A tryptophan, with its broad, flat ring, is the most distinctive kind of residue on the helical surface considered here, and this site has two. The target was the RNA polymerase sigma-70 factor from Sinomicrobium, or possibly one domain of it, and the binder was a 94-residue minibinder. All structures and outcomes below were computed, and none was measured.

Target sequence: MCKKTDHTGPEDFNLIFNRYWHELYTYAMNIMRDNNAAEDIVQEIFIDLWNRYRTTSITNHKAYLYKAVKYQCAKKLRARRLDKIQLEKAGLALAYSETPEEEKNTHRLLAQVNTVVAEKLPDRCREVFTLSYYNNMSNKEIAHQLNISVSTVENHIHKALQLLRASTTYRLDIILLVLSLLC

Starting binder: MSDEEAERYLEEAQELVQQLAQLAAQGGPGDLREAMKAMFKFYRITRIAEEFISSSSSSSSSSSFLEMVRRLYARFMRYFQKFMKSSEKKEESE

Here is the predicted structure of the unmutated complex.
Amino acid sequence: MCKKTDHTGPEDFNLIFNRYWHELYTYAMNIMRDNNAAEDIVQEIFIDLWNRYRTTSITNHKAYLYKAVKYQCAKKLRARRLDKIQLEKAGLALAYSETPEEEKNTHRLLAQVNTVVAEKLPDRCREVFTLSYYNNMSNKEIAHQLNISVSTVENHIHKALQLLRASTTYRLDIILLVLSLLC
Amino acid sequence: MSDEEAERYLEEAQELVQQLAQLAAQGGPGDLREAMKAMFKFYRITRIAEEFISSSSSSSSSSSFLEMVRRLYARFMRYFQKFMKSSEKKEESE
């Protein structure tokens, strides 16, 4: 592939913004169910892209941007859950720490999940889980790529989630929230 | 969409062009966030204009609205490029 430039300039930023802003907004809206939050997330992501494009070589802008949206959505939803938990004192609060500990708990949760994925999932199950949660592929896309049925993909994901529940110290509700948003 | 709604969106688009022209002339550390907010709002208006022509009749007023929005967008983007070039110079000097 012949390249004319090695990094994004102002004109390339324009093309990236125009191509992706709406689908990222729609994606954030589906997670947040809040127009203002979705707008804020998309705006912050493109501000960050602008600040980074001069110092970071990004080869897959779509994957980068969707990962950023997932991360920002997860941060905002975690804050909302802590507010709700404070009012009701449900068992979910015991698995979660506050303020600077919130970042440590998210890293610990992700570290446990990554260890289970790397060490405890069967090979095909790990492959399906990675494509689904780390590479943001739909079950139909995974089924097509691996030449298996959508039903088989769903079974592998179910098994992966069962092993994650059994092998981590976090409640399933919190695990599913983090996996759906961060991965 | 009524002619009054279309005029309101055109006024908003003109205000966004003026806002960005001011940011490009002055510059400052916080101006990037304001420029990105303006860009998001402008893209929303362009989408509204495109949806209006695709869902409405083939009246000349809907085509005129989209064409006016497209002309304002071209002006907005010229100022945006000037702003971004000015922002690059300030980052290099820091």

## Step 1: Position 40

Swapping F to Y at position 40, in the binder's second helix, underperformed the starting design in silico. Neither version had a reliable placement on the target, so the effect of the added hydroxyl could not be traced.

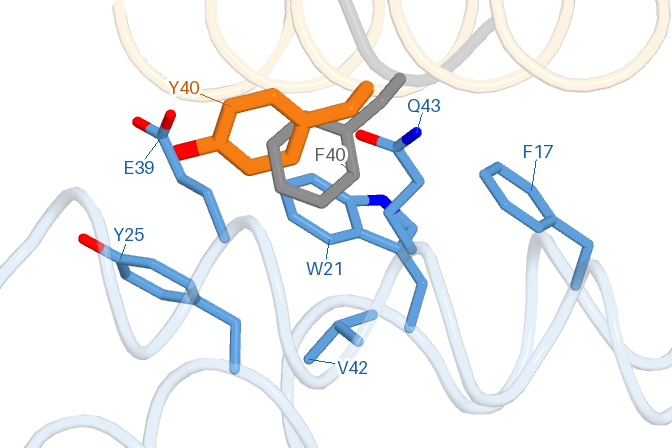
F to Y at position 40 near target W21, Y25 and E39, with the old side chain gray, the new one orange and target residues blue. The close-ups each come from a single predicted structure, whose polar contacts are dashed; the description keeps to bonds found in a majority of the models.

## Step 2: Position 80

F to R at position 80, in the third helix, was expected to reduce affinity. A positive charge replaced a hydrophobic ring, but the binding mode remained too uncertain to say why that mattered.

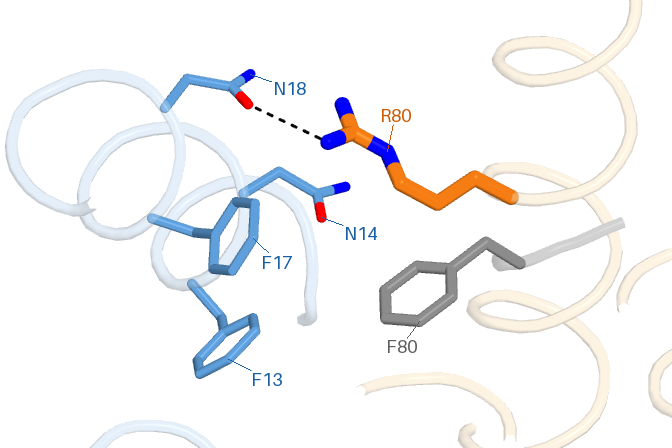
F to R at position 80, with target F13, N14, F17 and N18.

## Step 3: Positions 32 and 44

With L to D at position 32 and R to E at position 44, the design underperformed in silico. Both swaps made the second helix more acidic, and there was still no dependable pose to interpret.

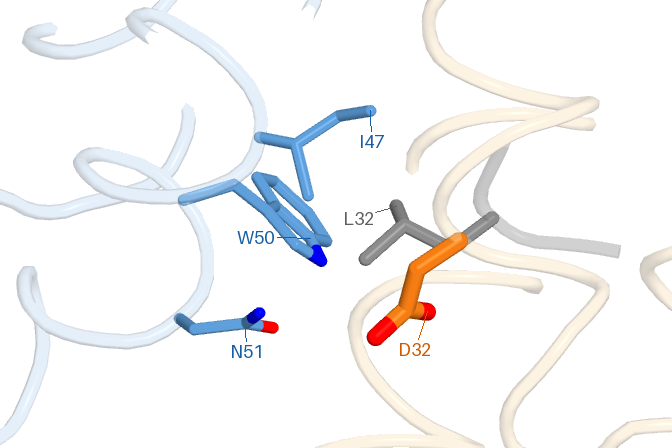
L to D at position 32, with target I47, W50 and N51.

## Step 4: Positions 32, 37 and 47

L to I at position 32, K to M at 37 and R to L at 47 were together predicted to destabilize the complex. Two positive charges gave way to hydrophobic side chains, and the docking stayed unresolved.

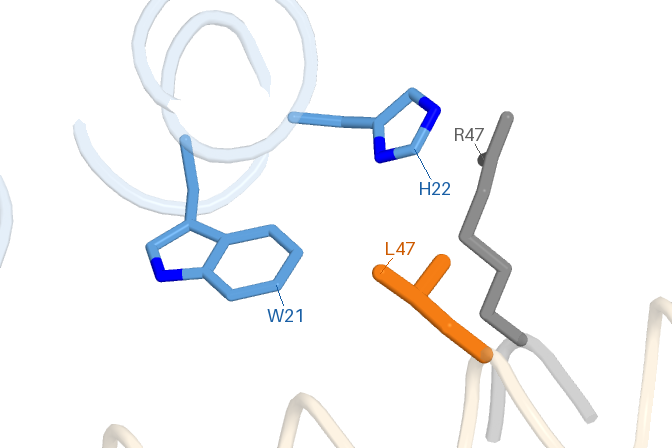
R to L at position 47, with target W21 and H22.

## Step 5: Positions 40, 80 and 88

F to L at position 40, F to L at 80 and E to F at 88 left predicted affinity about level. No trustworthy contacts emerged, and the starting design remained the running best.

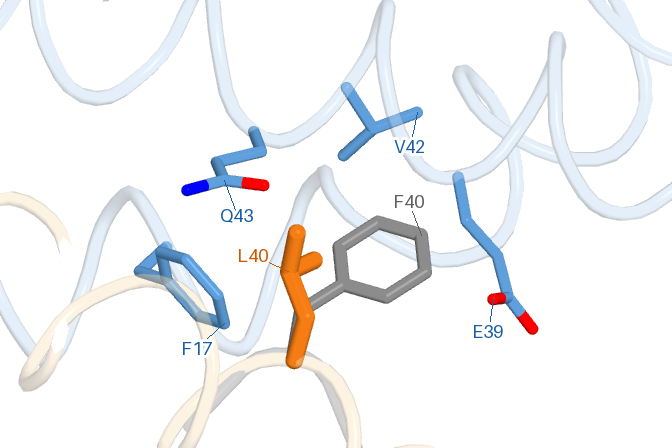
F to L at position 40, with the old binder overlaid on the new pose near target F17, E39, V42 and Q43.

## Step 6: Position 47

R to H at position 47 was expected to enhance affinity greatly, and became the running best. The binder now had a well-defined pose, in which its H47 lay against target W21 and H22 and hydrogen-bonded to the latter. A compact ring with polar nitrogens plausibly suited this aromatic pair better than a long, flexible arginine.

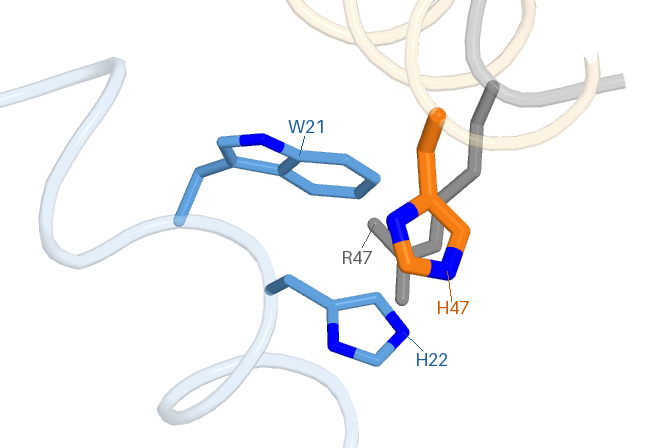
R to H at position 47, with target W21 and H22.

## Step 7: Positions 40 and 91

The swaps F to W at position 40 and E to N at 91 made the modelled interface deteriorate. Binder W40 kept the phenylalanine's contacts with target W21, Y25, E39 and V42, reached F17 and Q43, and hydrogen-bonded to E39. However, binder K37 lost touch with target Q43, and the neutral N91 gave up the salt bridge to target R54. Either swap could have been responsible.

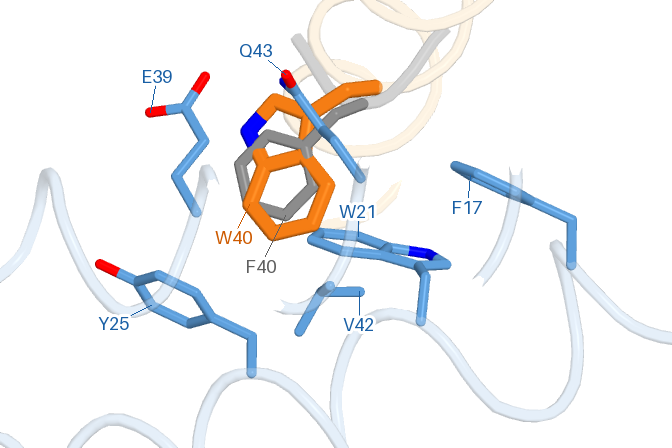
F to W at position 40, with target F17, W21, Y25, E39, V42 and Q43.

## Step 8: Positions 32, 40 and 43

L to V at position 32, F to V at 40 and Y to A at 43 far outperformed the running best in silico, and all three were carried forward. Binder V32 still met target I47 and W50. Binder V40 traded target W21 and Y25 for F17 and Q43, while binder A43 kept F17 and W21 but let go of N18. Elsewhere, binder R44 gained contact with target E39, and binder M39 left target N14. Smaller side chains may have let the helix seat better, though no single swap could be credited.

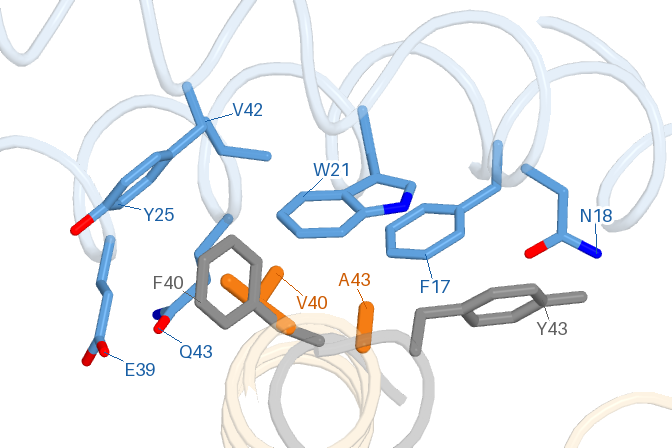
F to V at position 40 and Y to A at 43, with target F17, W21, Y25 and V42.

## Step 9: Position 84

M to F at position 84 was predicted to destabilize the complex. The methionine had rested on target P10, F13 and W50; the phenylalanine exchanged F13 for G9 and Y53. A rigid ring perhaps fitted here less readily than a flexible chain.

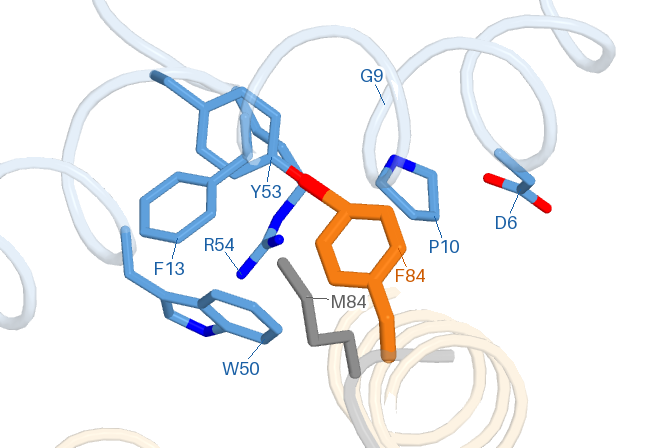
M to F at position 84, with target G9, P10, F13, W50 and Y53.

## Step 10: Positions 36 and 39

After M to I at position 36 and M to L at 39, the modelled interface improved, giving a new running best. Both positions kept their target partners: F13, F46, I47 and W50 for position 36, and F17 for position 39. Binder K37 gained a backbone hydrogen bond with target Q43, while binder F80 and M84 loosened from target N14 and F13, respectively. Branched, less flexible side chains may have filled the same hydrophobic patch more snugly.

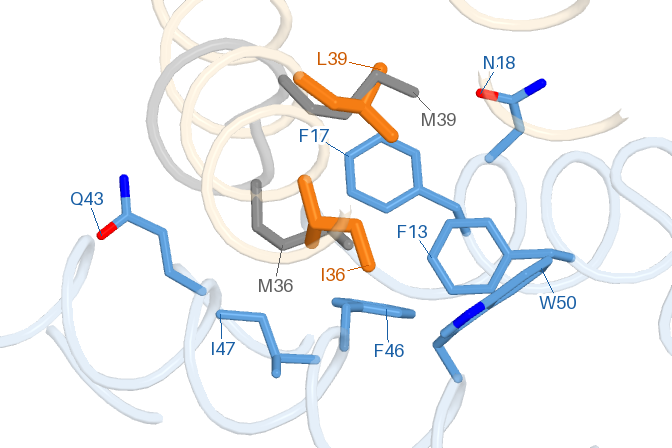
M to I at position 36 and M to L at 39, with target F13, F17, F46, I47 and W50.

## Step 11: Positions 47 and 80

H to Y at position 47 with F to T at 80 was expected to reduce affinity sharply. The tyrosine reproduced the histidine's packing on target W21 and H22 and its hydrogen bond, and position 80 only grazed the target before and after. These contacts did not explain the drop.

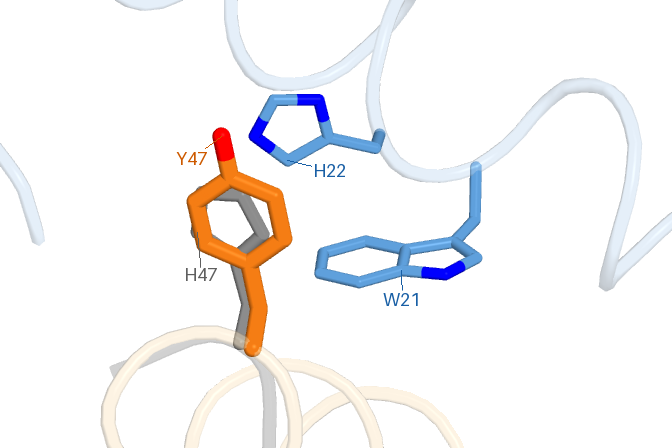
H to Y at position 47, with target W21 and H22.

## Step 12: Position 88

E to L at position 88 made no appreciable difference in silico and was not kept. Both side chains leaned on target P10, suggesting that this contact did not depend on charge.

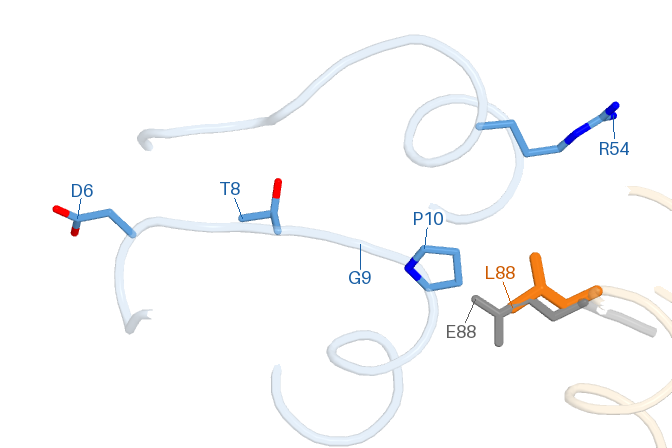
E to L at position 88, with target T8, G9 and P10.

## Step 13: Positions 36, 43 and 44

Three swaps, I to A at position 36, A to R at 43 and R to K at 44, were predicted to destabilize the complex severely. The binder no longer had a credible pose. Its I36 had filled a hydrophobic patch, its A43 had sat against target F17 and W21, and its R44 had made a hydrogen bond to target Y25 and a salt bridge to target E39. Lost packing, crowding or altered polar geometry could each have contributed.

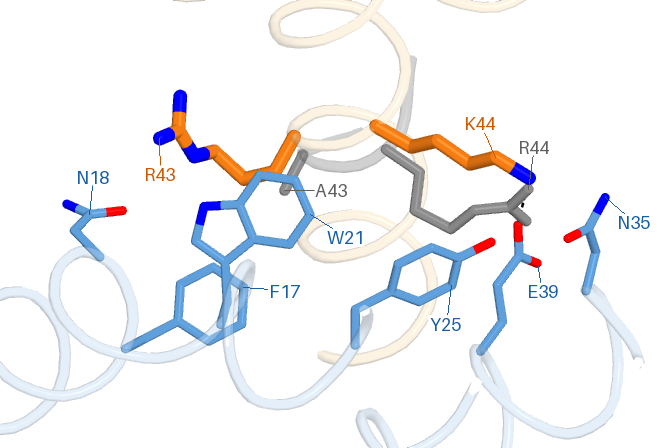
A to R at position 43 and R to K at 44, with target F17, W21, Y25 and E39.

## Step 14: Positions 32, 80 and 88

The modelled interface deteriorated badly with V to D at position 32, F to I at 80 and E to M at 88. Binder D32 added a hydrogen bond to target W50, binder M88 reached the same ring, and binder Q81 met target N14, while position 80 lost its faint contacts. Placing a carboxylate against a largely hydrophobic surface may have cost more than the new bond returned, though that swap was never tested alone.

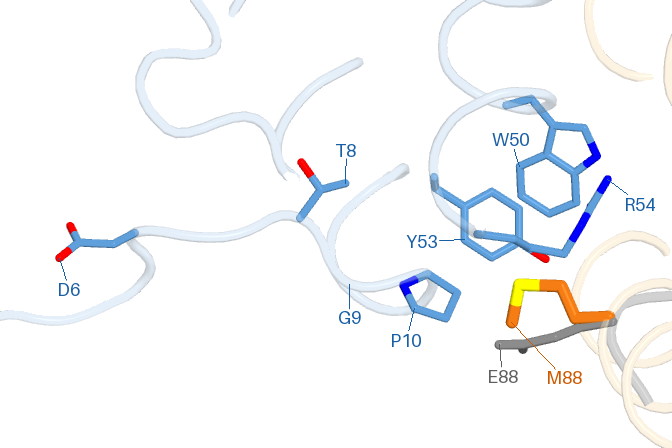
E to M at position 88, with target P10, W50 and Y53.

## Step 15: Positions 33, 39 and 92

R to H at position 33, L to F at 39 and E to D at 92 underperformed by a wide margin in silico. Position 33 stayed on target I47 but lost its salt bridge to target E44, and binder F39 remained on target F17. The salt bridge from binder K41 to target E39 also vanished, as did the hydrogen bond from binder R44 to target Y25. A new salt bridge between binder D92 and target R54 apparently did not compensate.

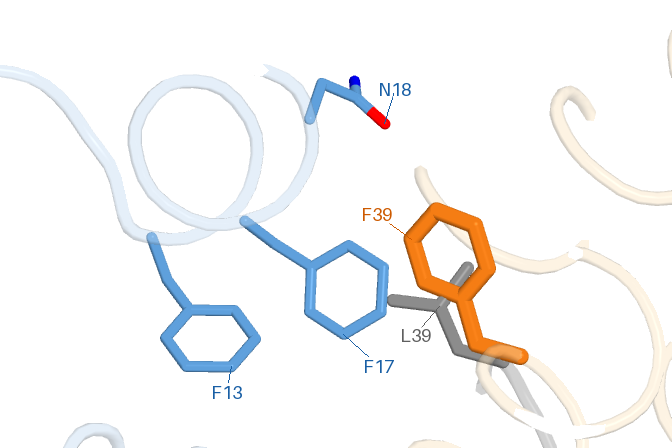
L to F at position 39, with target F13, F17 and N18.

## Step 16: Position 92

Predicted affinity held roughly steady after E to Y at position 92, so the running best stood. The tyrosine lay against target R54, which the glutamate had only brushed, but this peripheral contact seemed to add little.

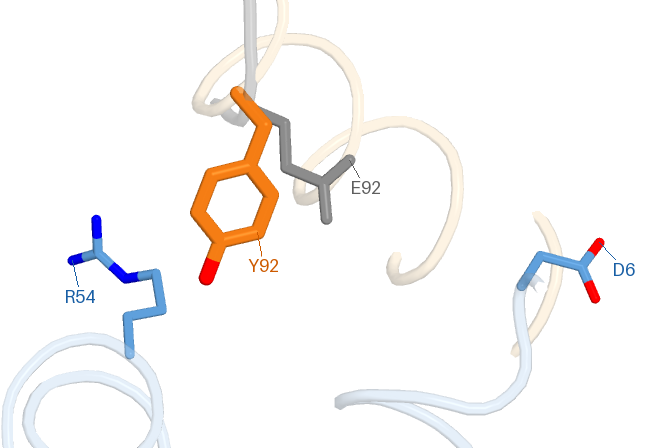
E to Y at position 92, with target D6 and R54.

## Step 17: Position 43

A to L at position 43 was expected to reduce affinity steeply. Leucine touched the same target rings as alanine, F17 and W21, yet binder K41 lost its salt bridge to target E39 and binder R44 its hydrogen bond to target Y25. In this version of the interface, the extra bulk probably nudged the helix away from those polar partners.

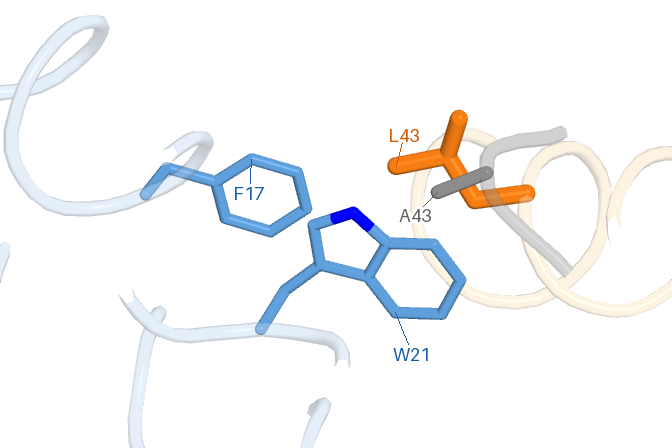
A to L at position 43, with target F17 and W21.

## What the predictions favor

The overall best design came from step 10 and far outperformed the start in silico. It carried V32, I36, L39, V40, A43 and H47, from steps 6, 8 and 10.

Final binder: MSDEEAERYLEEAQELVQQLAQLAAQGGPGDVREAIKALVKFARITHIAEEFISSSSSSSSSSSFLEMVRRLYARFMRYFQKFMKSSEKKEESE

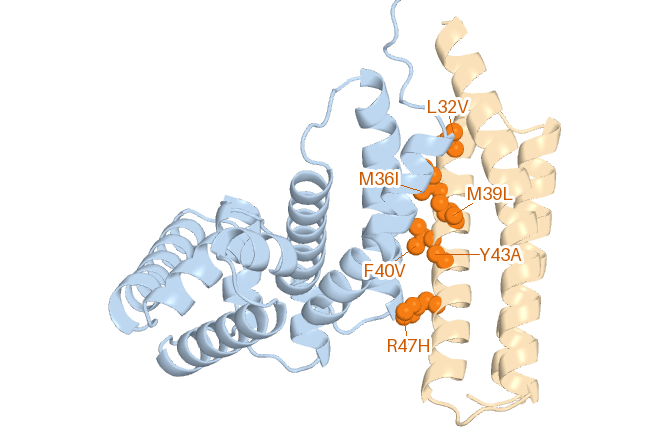
The final complex, with the target pale blue, the binder pale orange and side chains that differ from the start as orange spheres.

The predictions favored an interface carried by the binder's second helix, with compact hydrophobic side chains facing the target's aromatic rings: V32 on target W50, I36 among target F13, F46, I47 and W50, and L39 and V40 on target F17. The clearest single-swap evidence supported histidine at binder position 47, beside target W21 and H22, and a small alanine at 43.

Positive side chains flanked this core, with binder R33 pairing with target E44, and binder K41 and R44 with target E39. On the third helix, the models preferred methionine to phenylalanine at 84, retained E91 opposite target R54, and tolerated leucine at 88 or tyrosine at 92.

The predictions argued against added bulk at position 43 and, less directly, against large rings at 39 and 40, an acid at 32, or replacing F80 despite its slight contact. Extra contacts alone were a poor guide to predicted affinity, especially when existing salt bridges were lost.